Biochemist: A lone tryptophan sits on a helix of our target, UPF0147 protein QT00_C0002G0402, amid the surface this nanobody is modelled to cover.

The target sequence is: MCMQLVNNMEMDEINRLLDEINEDRTVPRNIRNLVQEAKNNLNGKQELPVRINSAISILDEVSNDSNIPIYSRTQIWNIVSMLEVMNERAKV

The starting nanobody is: QVQLQESGGGLVQAGGSLRLSCAASGYTYSANAMGWYRQAPGKEREFVAAITFVGRTNYADSVKGRFTISRDNAKNTVYLQMNSLKPEDTAVYYCAAADTIGKYKIYWGQGTQVTVSS

Backbone model:
């Protein structure tokens, strides 16, 4: 399988997961705004590693917020994990 | 289906140590993060620690410096080393993981009791 096709499939899944958090009204607005900022950076015009690292930085900060629901916190850590694996592949 | 099995809980004196394990199976992706949560009687379940597939860790402030999360990706197992235990650490400890395929869902283990006597 082509590495770019694998990255695109995983990026689509990550964007879907971020959208689910953004659409979840049980998640406080300030958290949803940060998740949207992470998504915007992830899908921006910078080089892929820059986009990934920028998104991870924001999501890491979000995961430390005490008001985030448990399921969203767990999913954010899963998204960070997926982004890190994608970033490791890009370093080759 | 993701399945999680915790072990390693028990009764320990304050200042003592325990190591929890959680074996995971049924993942279709290998990039998953795993974590530990805990719930004391009458309290909400709270975050303890998380680790990504590549090893990035995060801890609740209440456990930093005392607890260490680690993982063995070959065994799909996550560990929680708990040192300098306090009575406040008494809780049922739950392993958690998220499913990223299809329906968004958190998978929980059955929990393992940790009791710290003073």
């Amino acid at each position: 399988m082509c590495m770019q096709l694998v990255n695109n499939m995983e990026m689509d899944e990550i964007n879907r997961l971020l959208d689910e958090i953004n659409e979840d009204r049980t998640v406080p607005r300030n958290i949803r705004n940060l998740v949207q900022e992470a998504k915007n950076n992830l899908n921006g015009k910078q080089e892929l590693p820059v986009r990934i690292n920028s998104a991870i930085s924001i999501l890491d900060e979000v995961s430390n917020d005490s008001n985030i629901p448990i399921y969203s916190r767990t999913q954010i850590w899963n998204i960070v994990s997926m982004l890190e694996v994608m970033n490791e592949r890009a370093k080759v | 289906q993701v399945q999680l099995q915790e072990s390693g809980g028990g009764l320990v004196q304050a200042g003592g140590s325990l190591r929890l394990s959680c074996a995971a199976s049924g993942y279709t992706y290998s990039a998953n993060a795993m974590g530990w949560y805990r719930q004391a009687p009458g309290k909400e379940r709270e975050f303890v620690a998380a680790i990504t597939f590549v090893g990035r860790t995060n801890y609740a402030d209440s456990v930093k410096g005392r607890f260490t999360i680690s993982r063995d990706n070959a065994k799909n197992t996550v560990y929680l080393q708990m040192n300098s235990l306090k009575p406040e650490d008494t809780a049922v400890y739950y392993c958690a993981a998220a499913d990223t395929i299809g329906k968004y869902k958190i998978y929980w283990g059955q929990g393992t009791q940790v009791t710290v006597s003073s």

Structural biologist: That is target W77, counting sequentially along each chain without antibody numbering. Every structure and binding outcome here is a computed prediction, not a measurement. Nanobody CDR2 lies over target W77 and E84, CDR1 meets N78 and S81, and CDR3 reaches L17 and Y71. Framework residues cover target I70, R73 and T74.

Biochemist: What happens with R to Y at position 56 and N to H at 58 in CDR2, plus I to T at 101 in CDR3?

Structural biologist: The candidate ranks far lower. Neutral Y56 loses arginine's salt bridge to target E84 and its contact with W77, a plausible cost. H58 hydrogen-bonds to target D60 instead of N64, while position 101 stays peripheral. The start remains the working design.

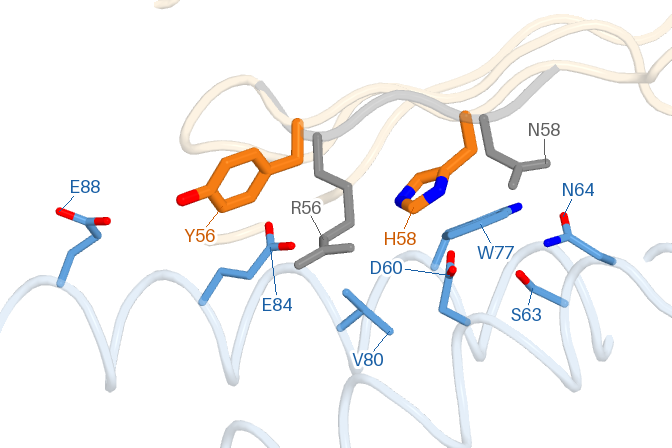
R to Y at 56 and N to H at 58 near target D60, W77 and E84, with old side chains gray, new ones orange and target residues blue. In every panel, a dashed line is a polar contact in that particular model; only those that persist from model to model count as bonds in the text.

Biochemist: And I to L at position 106, in CDR3?

Structural biologist: Predicted binding is essentially unchanged. Both isomers rest against target Y71 and T74, so the branching seems unimportant. I106 stays.

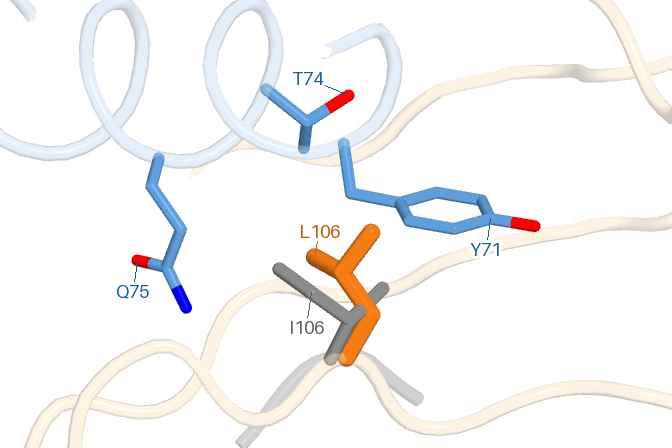
I to L at 106, beside target Y71 and T74.

Biochemist: What about Y to F at position 104, in the same loop?

Structural biologist: Predicted binding is improved. Tyrosine hydrogen-bonds to the backbone of target Y71 and touches Y71 and Q75. Phenylalanine bonds to Y71 through its own backbone and adds contacts with T74 and N78, so the ring may settle better without its hydroxyl. Nanobody R56 also gains a salt bridge to target D60. F104 joins the working design.

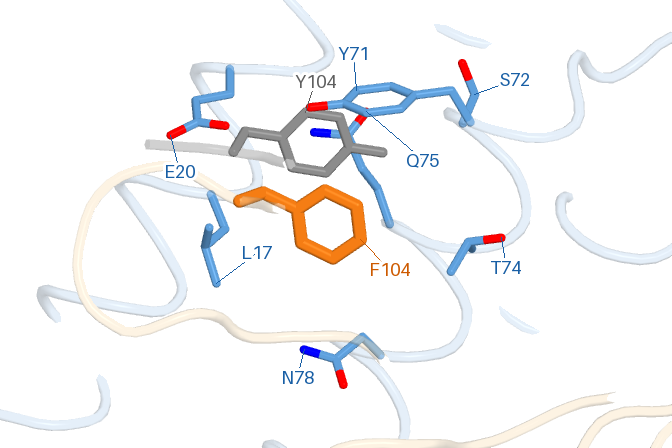
Y to F at 104, among target Y71, T74, Q75 and N78.

Biochemist: In CDR2, take F to Y at position 53, V to L at 54 and N to K at 58.

Structural biologist: This ranks higher, and all three carry forward. Y53 keeps the same contacts with target S81 and V85. The longer L54 extends from target E84 to V85 and E88. K58 gives up a hydrogen bond to target S63, retains N64 and W77, and adds a salt bridge to D60. Extra packing and complementary charge could both contribute.

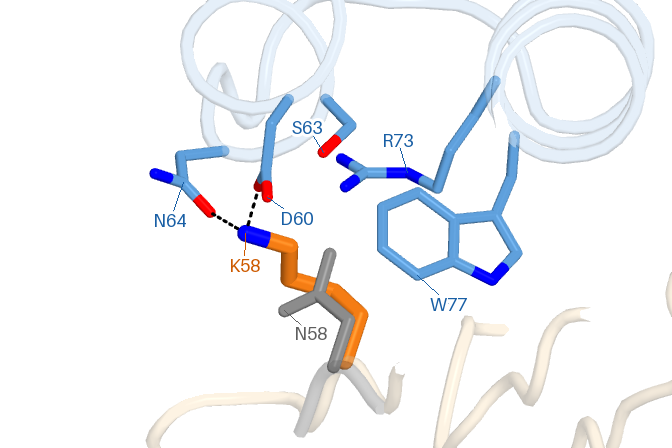
N to K at 58, near target D60, N64 and W77.

Biochemist: How does A to N at position 31, in CDR1, fare?

Structural biologist: It ranks about level and is not kept. Either residue touches target M82 and V85 and hydrogen-bonds to S81 through its backbone, which needs no particular side chain.

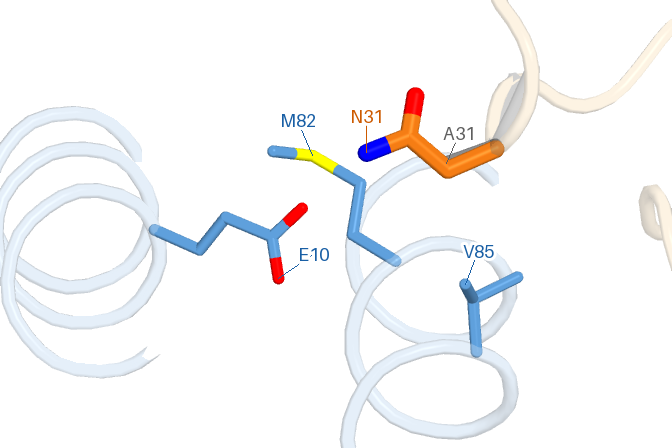
A to N at 31, beside target M82 and V85.

Biochemist: Suppose we combine A to P at position 31 with T to S at 100 and K to E at 103 in CDR3.

Structural biologist: Predicted binding hardly moves, and the working design stands. P31 preserves alanine's contacts. S100 loses a backbone hydrogen bond to target R16 and only grazes L17. K103 merely brushes target R16 and E20, which may be why reversing its charge is tolerated.

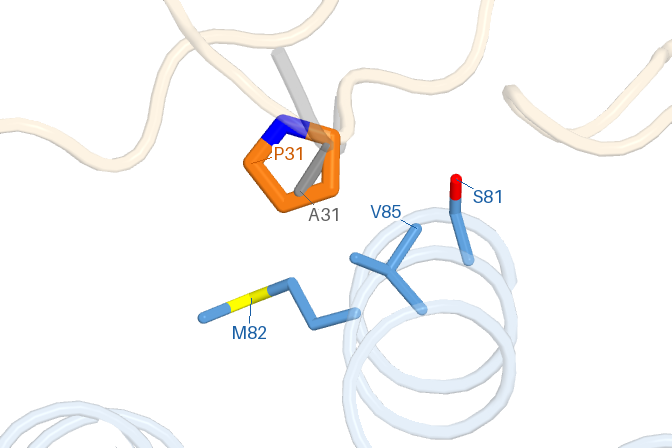
A to P at 31, beside target S81, M82 and V85.

Biochemist: What of A to Y at position 50, I to Y at 51 and L to N at 54, all in CDR2?

Structural biologist: Predicted binding is much weaker, so we keep none. Y50 still meets target W77, though a ring may crowd a space that suits alanine. Y51 loses isoleucine's faint touch there. Polar N54 gains a backbone hydrogen bond to target E84 but abandons V85 and E88. The blame cannot be divided.

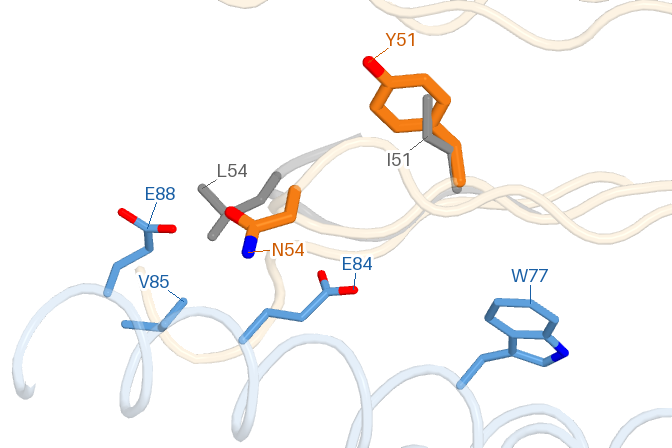
L to N at 54 and I to Y at 51, with target W77, E84, V85 and E88.

Biochemist: Now T to V at position 52, R to K at 56 and K to L at 103?

Structural biologist: That set is expected to hurt badly and is dropped. Valine resembles threonine in shape but lacks the hydroxyl that hydrogen-bonds to target E84. K56 keeps the salt bridge to target D60 but loses the one to E84. L103 makes no lasting contact. Stripping both polar partners from E84 is a likely cause.

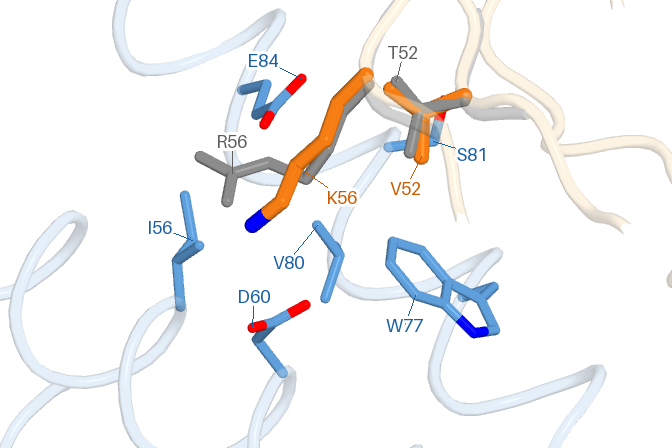
R to K at 56 and T to V at 52, near target D60, W77 and E84.

Biochemist: Consider I to N at position 51, T to Y at 52 and F to P at 104.

Structural biologist: It ranks far below the working design. N51 has no stable contact, and bulky Y52 reaches target V80 but loses E84. P104 touches only target R16 and L17, leaving the Y71 to N78 stretch. Nanobody R56 and K58 also slip off target W77, suggesting disruption across both loops.

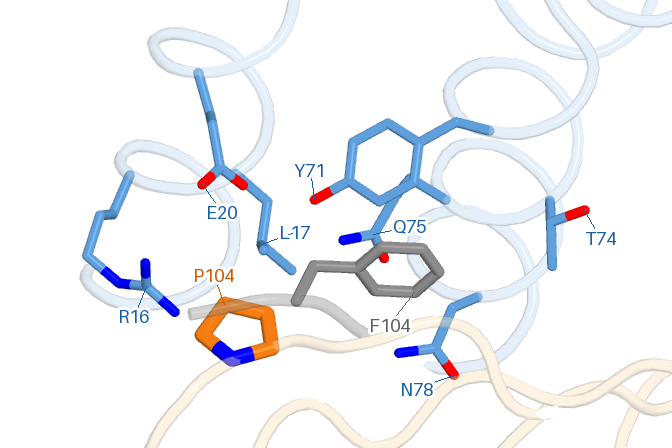
F to P at 104, with target R16, L17, Y71 and Q75.

Biochemist: What does L to F at position 54 do alone?

Structural biologist: Predicted binding is reduced, so L54 stays. The ring touches target V85 and E88 but misses E84 here. Flexible leucine may simply fit this helix surface better than a flat ring.

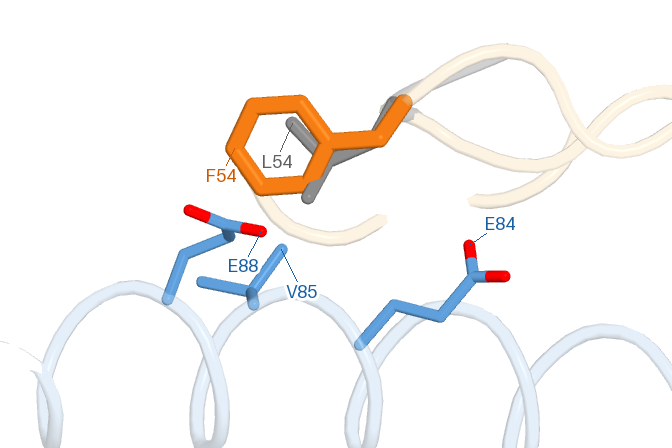
L to F at 54, beside target E84, V85 and E88.

Biochemist: How about N to Q at position 32 in CDR1, K to H at 58 and F to W at 104?

Structural biologist: The candidate is inferior by the score and is set aside. Q32 loses asparagine's hydrogen bond to target N78. Mostly neutral H58 offers target D60 a hydrogen bond in place of a salt bridge. The larger W104 shifts toward target E20, I21 and S72, leaving L17, T74 and N78. Any of these could matter.

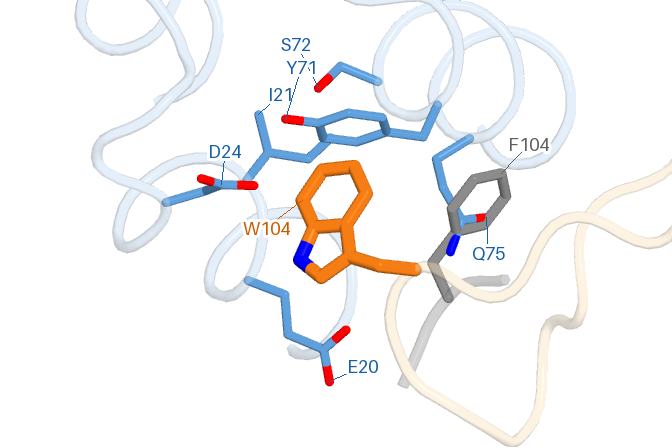
F to W at 104 near target E20, I21 and Y71, with the old binder laid onto the new pose.

Biochemist: And S to E at position 30, A to K at 31 and T to N at 52?

Structural biologist: These rank far lower and are discarded. Beforehand, S30 skims target V85, A31 meets S81, M82 and V85, and T52 bonds to E84. Afterward the model cannot place the nanobody reliably, so no new contacts can explain the result.

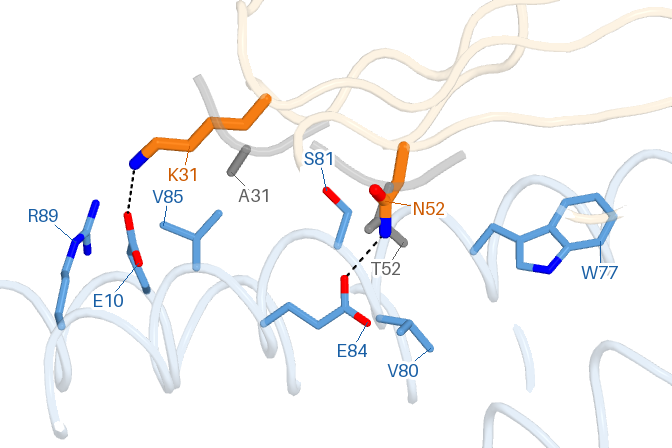
A to K at 31 and T to N at 52, with target S81, E84 and V85.

Biochemist: Take S to R at position 30, L to F at 54 and K to N at 58.

Structural biologist: Predicted binding is weaker, and the working design holds. R30 finds no consistent partner. F54 now keeps all of leucine's contacts, so missing target E84 is an incomplete explanation for its earlier result. N58 loses the salt bridge to target D60, as does nanobody R56, which may add to the cost.

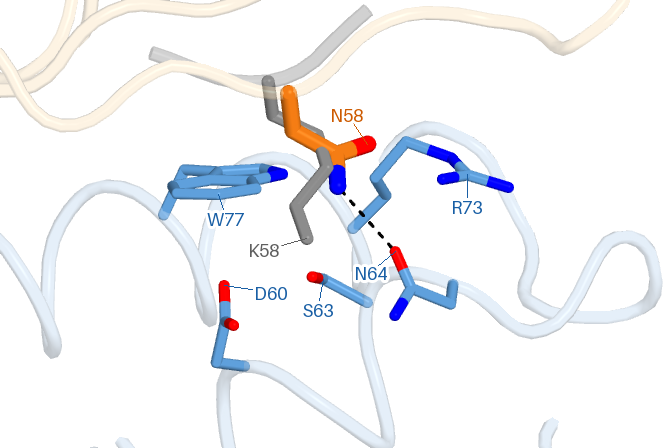
K to N at 58, with target D60, N64 and W77.

Biochemist: What about K to N at position 58 by itself?

Structural biologist: That is expected to hurt, so K58 stays. Asparagine still hydrogen-bonds to target N64 and touches W77, but the D60 salt bridge disappears. This isolates lysine's contribution and points to its charge and reach.

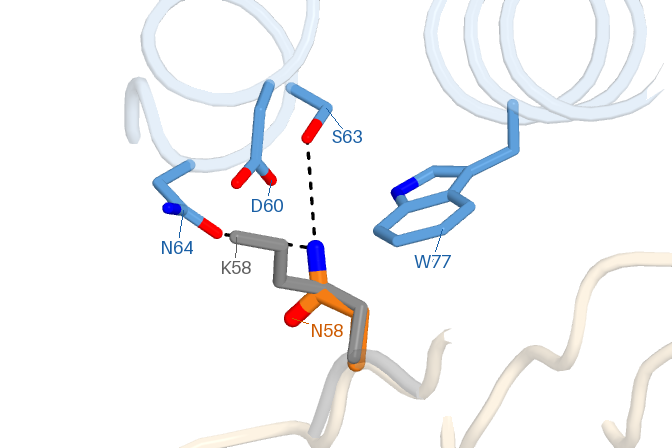
K to N at 58, near target D60, S63 and N64.

Biochemist: Next, I to Y at position 51, K to N at 58 and F to Y at 104?

Structural biologist: Predicted binding is sharply reduced, and none is adopted. Y51 makes no persistent contact, and N58 again gives up target D60. Y104 holds only target Y71, losing L17, T74, Q75 and N78. Both reversions agree with the single comparisons, while Y51's share is unknown.

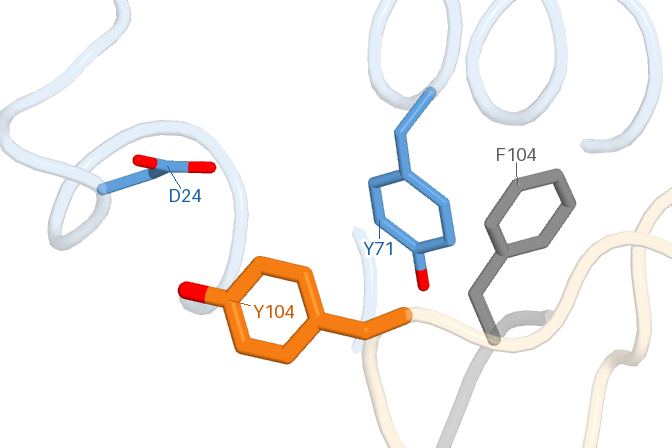
F to Y at 104 near target D24 and Y71, with the old binder laid onto the new pose.

Biochemist: Does T to S at position 100 matter alone?

Structural biologist: The ranking is about the same, and T100 remains. Serine keeps target L17 and adds M82 while losing the backbone hydrogen bond to R16, so that bond seems dispensable.

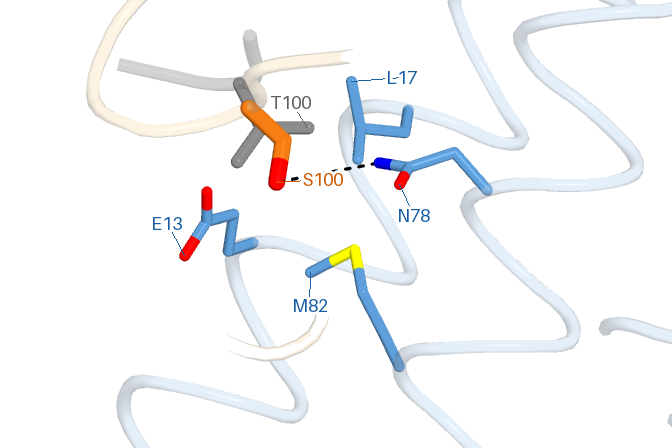
T to S at 100, near target L17 and M82.

Biochemist: What follows from I to L at position 51, T to S at 52 and L to F at 54?

Structural biologist: The candidate ranks much lower and is dropped. S52 keeps the hydrogen bond to target E84 but, lacking threonine's methyl, loses packing against W77 and E84. L51 loses a marginal W77 contact. F54 retains leucine's partners, though it ranks lower alone. A hydroxyl at 52 may not suffice, but the mutations are confounded.

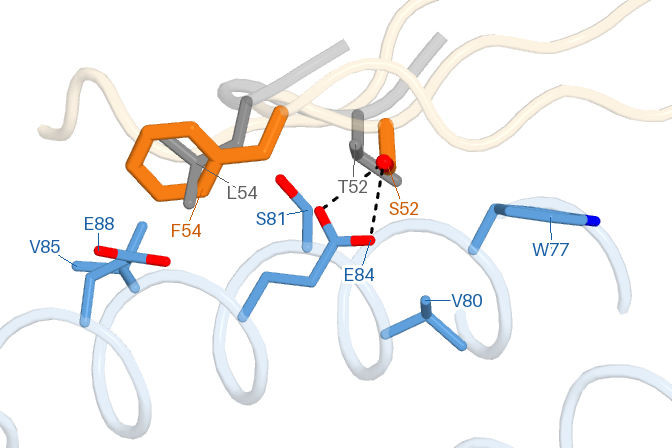
T to S at 52 and L to F at 54, near target W77, E84 and V85.

Biochemist: And K to V at position 58, with A to N at 98 and F to L at 104 in CDR3?

Structural biologist: Predicted binding is far weaker, so the working design stays. V58 touches target W77 but cannot bond to D60 or N64. N98 adds target T74 to alanine's N78 contact. L104 keeps target L17 and Q75 and gains E20, but loses Y71, T74 and N78. Losing both the charge and the ring probably outweighs the additions.

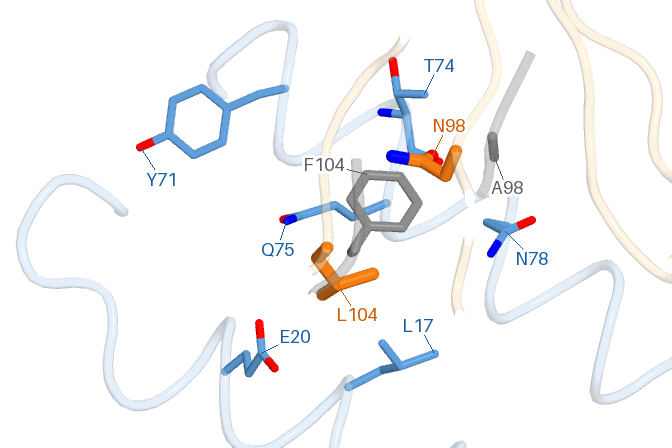
F to L at 104 and A to N at 98, with target L17, Y71, T74 and N78.

Biochemist: What about Y to F at position 53?

Structural biologist: Predicted binding is effectively unchanged, and Y53 stays. Either ring lies against target V85, with the backbone bonded to S81, so the hydroxyl appears to add little. Nanobody N32 loses its hydrogen bond to target N78 without evident cost.

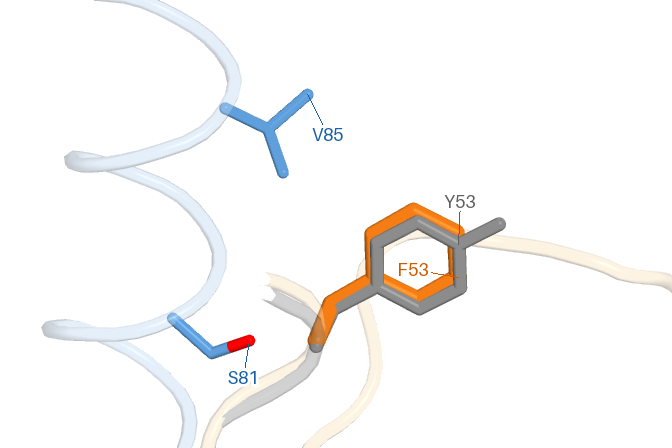
Y to F at 53, beside target S81 and V85.

Biochemist: Which design is best overall?

Structural biologist: The working design with Y53, L54, K58 and F104. It ranks far above the start, and its interface is confidently predicted.

Its sequence is: QVQLQESGGGLVQAGGSLRLSCAASGYTYSANAMGWYRQAPGKEREFVAAITYLGRTKYADSVKGRFTISRDNAKNTVYLQMNSLKPEDTAVYYCAAADTIGKFKIYWGQGTQVTVSS

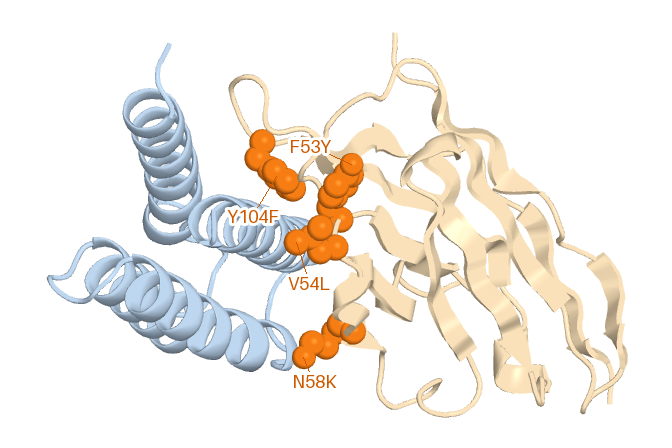
The final complex, with the target pale blue, the nanobody pale orange and side chains differing from the start as orange spheres.

Biochemist: So what does this target want from a binder?

Structural biologist: The predictions favor close packing around target W77, with positive charges for the nearby acids: K58 for D60, and R56 for both D60 and E84. They favor phenylalanine at 104, against target L17, Y71, T74, Q75 and N78, and leucine at 54, along E84, V85 and E88. Single mutations support K58, F104 and L54. The case for R56, a small residue at 50, and T52, which both packs against W77 and bonds to E84, rests on combined mutations.

Nanobody positions 31, 53, 100, 103 and 106 tolerate some substitutions without predicted gain. The predictions argue against removing the charge at 58, adding a hydroxyl to the ring at 104 or putting phenylalanine at 54. More tentatively, they disfavor replacing I51 or depriving target E84 of its polar partners.